# Designing a minibinder for a Chitinophagaceae HEPN domain protein

The target is a HEPN domain-containing protein from Chitinophagaceae.

Target sequence: MKDDERNYVEQWLEKAANDLLAARLILDHQPIILDISCFHCQQAVEKYLKTFLIFHKKDFPKTHNIDLLLKNCSTINDRFKEVDVKNLEDFAVRGRYPHDFLLPSVEEAEEFYQITLEIKELVIMEIKGRS

Starting minibinder: MELESMKDFLELLLNLDDPEVAIKILKNHIDNELEYIEDLVEEIEEDLDDDDDDDDEEKYKEEIEEIKESIKFIIKMIKVLFKIIKKEQ

All structures and binding outcomes here are computed predictions, and none has been tested by experiment.

## N32→D and F73→K

If we make N32→D and F73→K in the binder, do we lose affinity? No, predicted affinity is kept, and the starting design remains the parent.

N32, in the binder's second helix, hydrogen-bonds to target D19 and K47 and rests against Q43. Aspartate forms a salt bridge with K47, but it loses Q43 and puts a negative charge beside D19, so gain and cost may cancel. Position 73, in the third helix, has no lasting target contact with either side chain.

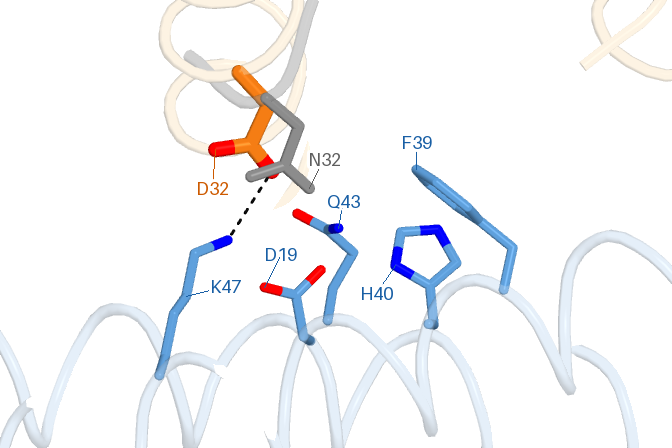
Binder N32→D beside target D19, Q43 and K47, with the old side chain gray, the new one orange and target residues blue. In every panel, a dashed line is a polar contact in that particular model; a bond that most other predictions lack is treated as absent in the text.

## S5→H and N32→E

How is S5→H with N32→E expected to compare with the parent? Binding is likely improved, and this mutant becomes the parent.

In the first helix, histidine keeps serine's hydrogen bond to target D35 and its contacts with I33 and I36, while also packing against D35. Glutamate at 32 pairs with target K47 and lies near D19, as aspartate did, but the longer chain retains Q43. Either mutation, or both, could account for the gain.

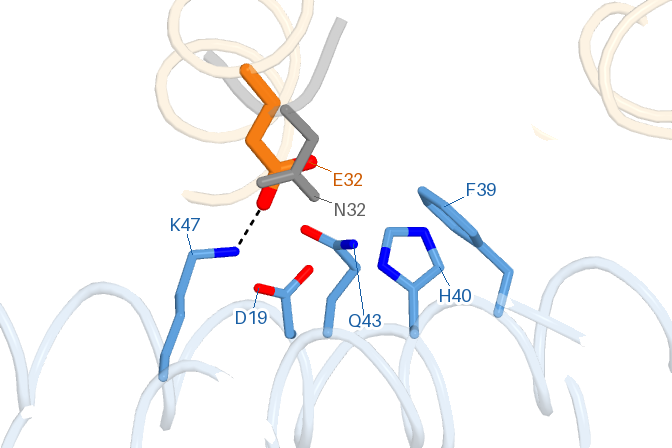
Binder N32→E with target D19, F39, H40, Q43 and K47.

## E33→Q and E66→V

Is E33→Q with E66→V a neutral change for binding? No, it is predicted to be detrimental, so the parent stays.

Binder E33, in the second helix, forms a salt bridge with R94 in a target loop. Uncharged glutamine hydrogen-bonds to target R96 instead. Position 66, in the third helix, only grazes R96 before and after. The lost charge pair is the likelier cause, though the mutations are not separated.

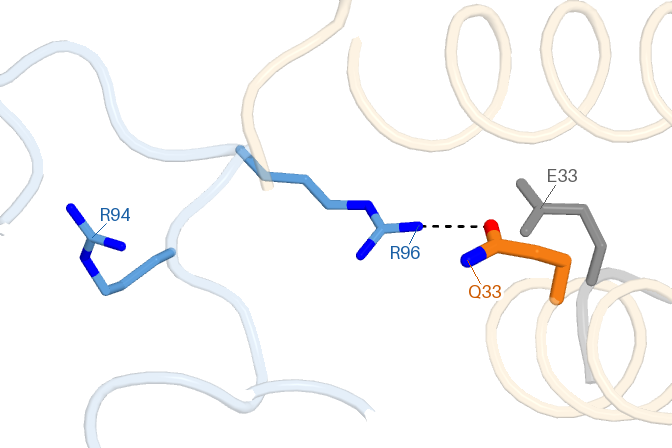
Binder E33→Q with target R94 and R96.

## S70→Y

What does S70→Y mean for binding? Predicted binding is unaltered, and the mutation is set aside.

Serine, in the binder's third helix, has no stable contact with the target. Even tyrosine only brushes target R96, probably too lightly to matter.

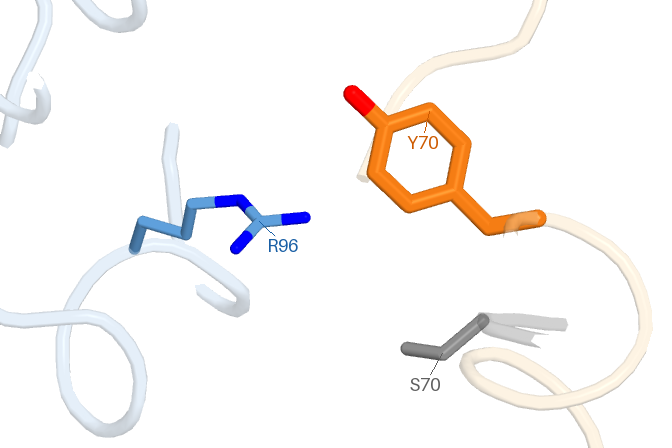
Binder S70→Y near target R96, with the old binder superimposed on the new pose.

## K24→R and E33→L

Do K24→R and E33→L cost us affinity? Yes, predicted affinity falls, and neither is kept.

In the binder's second helix, K24 skims target N18, whereas arginine packs against it and forms a hydrogen bond. Leucine at 33, however, gives up the salt bridge to target R94 and finds no other partner. Both mutants that remove this acid fare worse, which suggests that its charge matters.

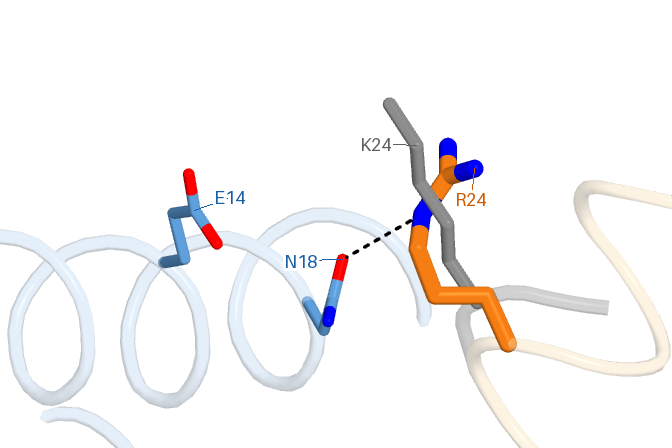
Binder K24→R with target E14 and N18.

## M1→R and D39→N

What is the expected outcome of M1→R with D39→N? Binding is likely impaired, so the parent is retained.

The backbone of the binder's terminal M1 hydrogen-bonds to that of target G95, while D39 in the second helix pairs with target K62. Neither replacement holds a contact. Asparagine lacks the charge to attract lysine, and arginine may displace the terminus, but the blame cannot be divided.

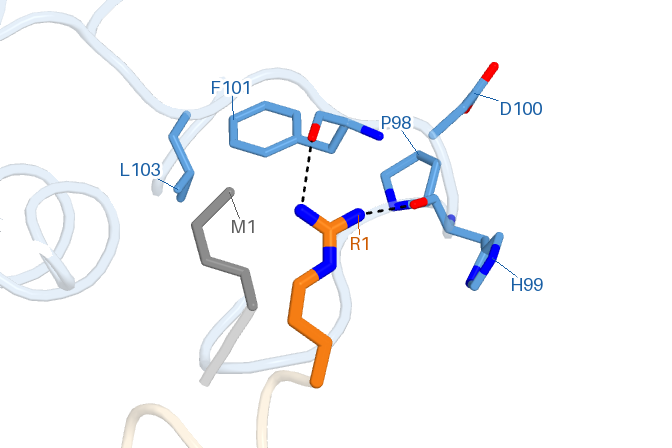
Binder M1→R near target P98, H99, D100, F101 and L103, with the old binder superimposed on the new pose.

## L16→F

Is L16→F neutral as far as binding goes? No, it is predicted to be beneficial, and it joins the parent.

Binder L16, in the loop after the first helix, lies against target L25. Phenylalanine keeps that contact and extends to target H29, which binder L12 lets go. The broad, flat ring plausibly covers this patch of target helix better than leucine does.

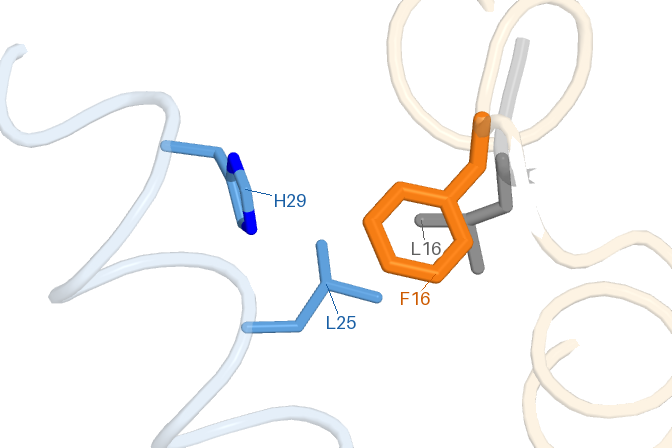
Binder L16→F with target L25 and H29.

## H29→W

What follows for binding from the binder's H29→W? Modelled binding is enhanced, and the mutation is carried forward.

This second-helix histidine packs against target F39 and H40 and hydrogen-bonds to H40. Tryptophan retains only the packing with H40. Elsewhere, binder L12 regains target H29, while binder D31 loses a salt bridge to target K15. The larger ring may bury more surface, but the contacts alone do not explain the improvement.

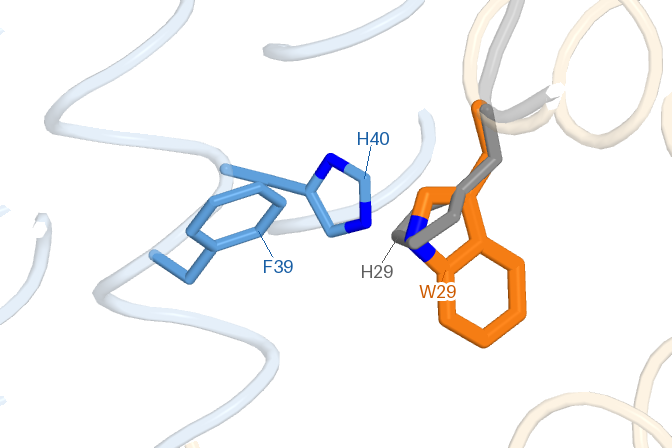
Binder H29→W with target F39 and H40.

## L12→Y

If we make L12→Y, does affinity drop? No, it is predicted to hold, and the parent keeps leucine.

From the binder's first helix, L12 touches target L25 and H29. Tyrosine adds target Q30, but binder F16 loses its hold on target H29. The two rings may be competing for one surface, and new contacts elsewhere bring no net benefit.

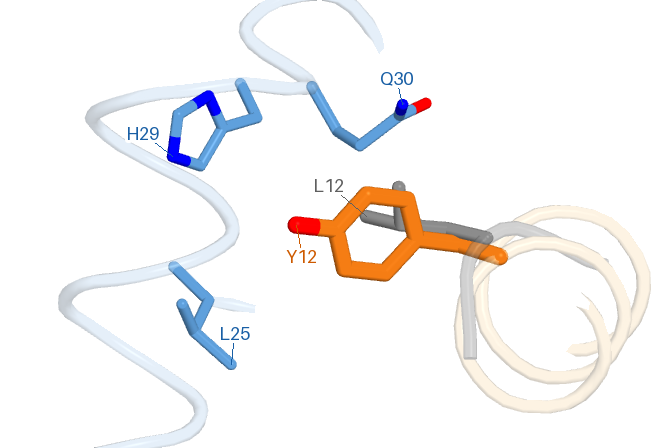
Binder L12→Y with target L25, H29 and Q30.

## K24→R and Y36→L

How should K24→R with Y36→L bind relative to the parent? The prediction is comparable binding, so neither is adopted.

Arginine now only brushes target N18 and L21. In the same binder helix, Y36 leans on target R94, whereas leucine meets the neighbouring V93, apparently a fair exchange. Tolerance of R24 here also points to E33→L as the cause of the earlier decline.

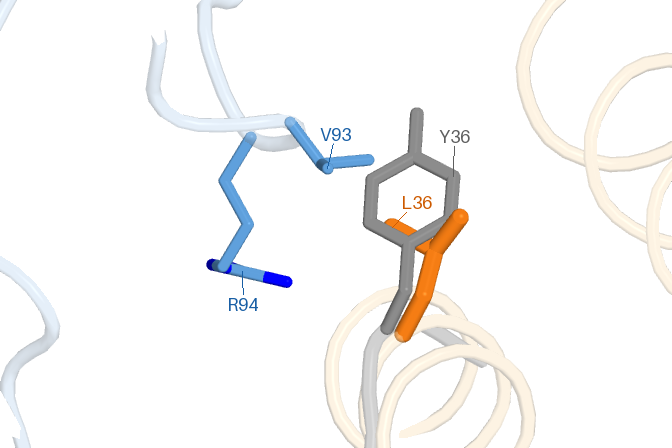
Binder Y36→L with target V93 and R94.

## S70→R

Is S70→R a neutral change? Yes, it is predicted to be neutral, and the parent stands.

Neither serine nor the long, positive arginine engages the target from this third-helix site. Together with the tyrosine result, this suggests that binder position 70 lies outside the working interface.

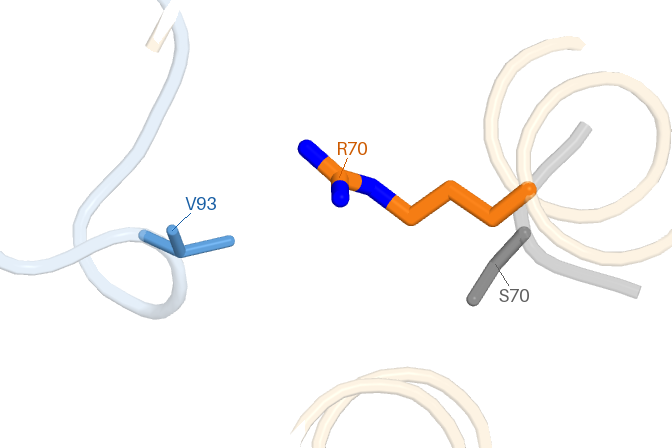
Binder S70→R with target V93.

## Y36→Q

What is the binding consequence of Y36→Q? Computed binding is unaltered, and tyrosine stays.

Glutamine trades the ring's packing against target R94 for glancing contacts with F39, A92 and R94. Binder M6 now packs against R94, which may compensate. An aromatic side chain seems unnecessary at binder position 36.

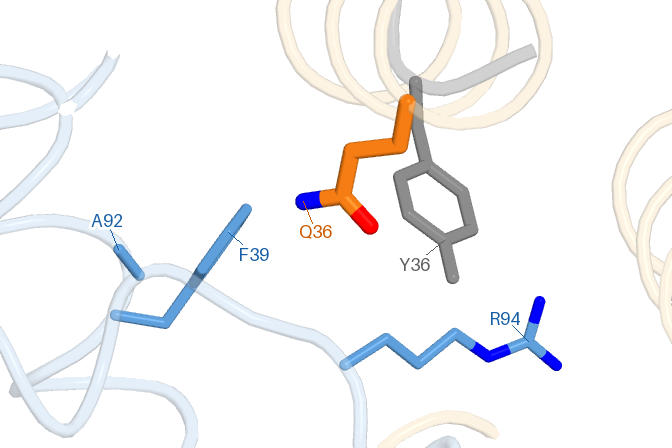
Binder Y36→Q with target F39, A92 and R94.

## Y36→A

If we make Y36→A, do we lose affinity? No, predicted affinity is kept, and the parent is unchanged.

Alanine removes the contact with target R94 and supplies nothing in its place. Since leucine, glutamine and alanine are all tolerated, the binder's tyrosine probably contributes little despite touching the target.

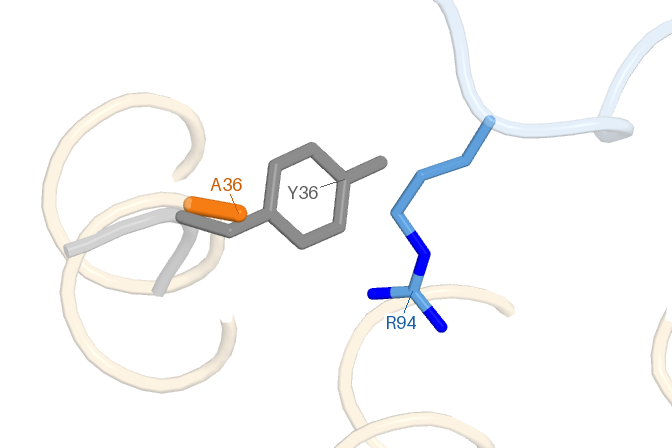
Binder Y36→A with target R94.

## E63→Y

What outcome is expected for E63→Y? Binding is likely comparable to the parent's, so the mutation is not retained.

This position in the binder's third helix makes no persistent target contact as either an acid or an aromatic. A salt bridge between binder D39 and target K62 reappears, without an overall gain.

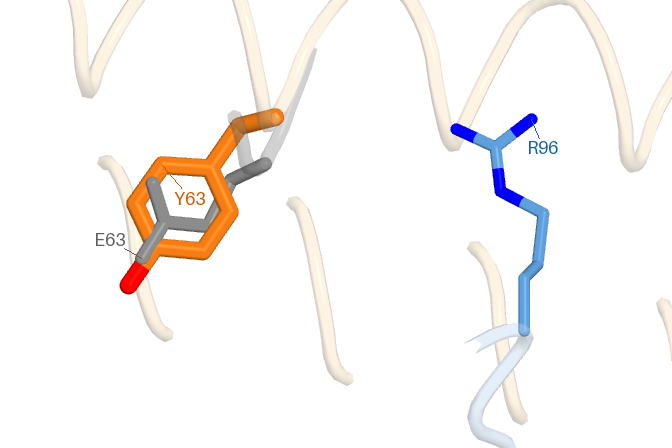
Binder E63→Y with target R96.

## L13→F and F16→W

Is L13→F with F16→W neutral for binding? No, it is predicted to be severely detrimental, and both are discarded.

Position 13, in the binder's first helix, only grazes target L25 with either residue. Tryptophan at 16 keeps L25 but loses target H29. The whole binder shifts, and its H5 loses target I33 and D35, including the hydrogen bond. Crowding near L25 may pry the first helix out of place, although neither mutation is tested alone.

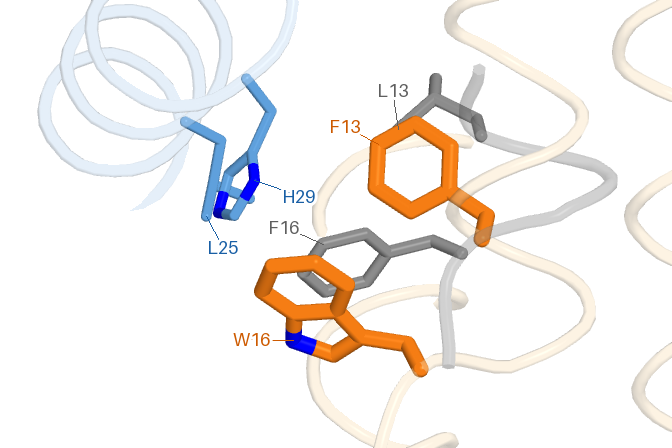
Binder F16→W and L13→F with target L25 and H29.

## M6→A

What does M6→A do to binding? Predicted binding is unaltered, and methionine remains.

From the binder's first helix, methionine and alanine both make only marginal contact with target I36. The long hydrophobic chain therefore seems to add little.

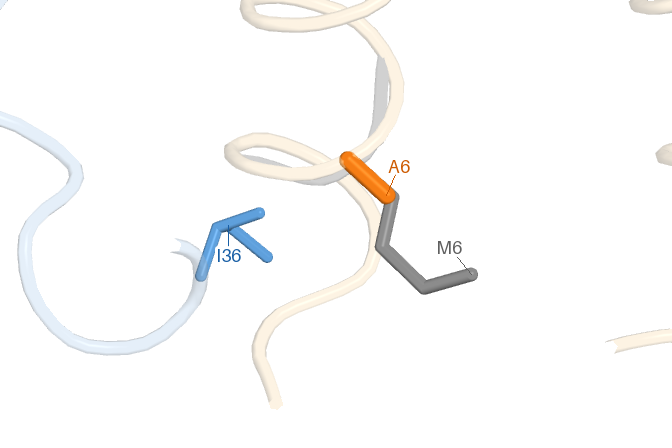
Binder M6→A with target I36.

## E66→G

Does E66→G cost affinity? No, modelled affinity is kept, and the parent stays.

Glycine removes the faint contact between binder E66 and target R96, although it generally makes a helix less stable. The glutamate appears dispensable, which supports E33→Q as the likelier culprit in the mutant that also carried E66→V.

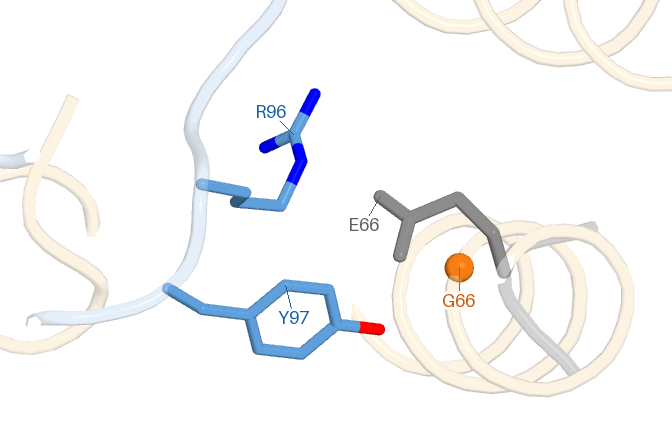
Binder E66→G with target R96 and Y97.

## The final design

The best design carries S5→H, L16→F, H29→W and N32→E. It is predicted to bind far better than the starting design, and its interface is modelled with confidence.

Final sequence: MELEHMKDFLELLLNFDDPEVAIKILKNWIDEELEYIEDLVEEIEEDLDDDDDDDDEEKYKEEIEEIKESIKFIIKMIKVLFKIIKKEQ

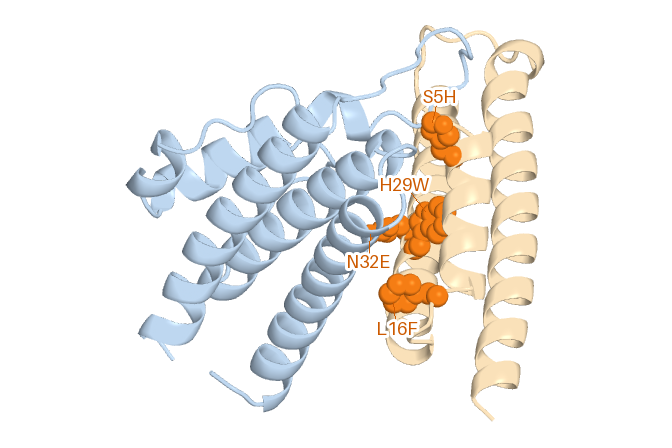
The final complex, with the target pale blue, the binder pale orange and side chains that differ from the start as orange spheres.

## What this target wants from a binder

The predictions favor well-fitted rings and hydrophobic side chains along the target's helical face. Binder F9 covers target A22, I26, I33 and I36, and binder V21 and I25 meet target L21, though these three positions are never varied. Binder L12 and F16 share target L25 and H29. The clearest single gains come from phenylalanine at 16 and from tryptophan at 29, against target H40.

Polar partners complete the modelled interface. Binder H5 hydrogen-bonds to target D35, and binder N28 to target D19. The binder's second helix presents acids to basic target residues: E32 to K47, E33 to R94, and E42 to K62, with D39 reaching H64. H5 and E32 are supported only as a pair.

The predictions argue against removing the charge at binder position 33, combining M1→R with D39→N, or enlarging 13 and 16 together. They show little to gain from the changes tried at binder positions 6, 12, 36, 63, 66 and 70.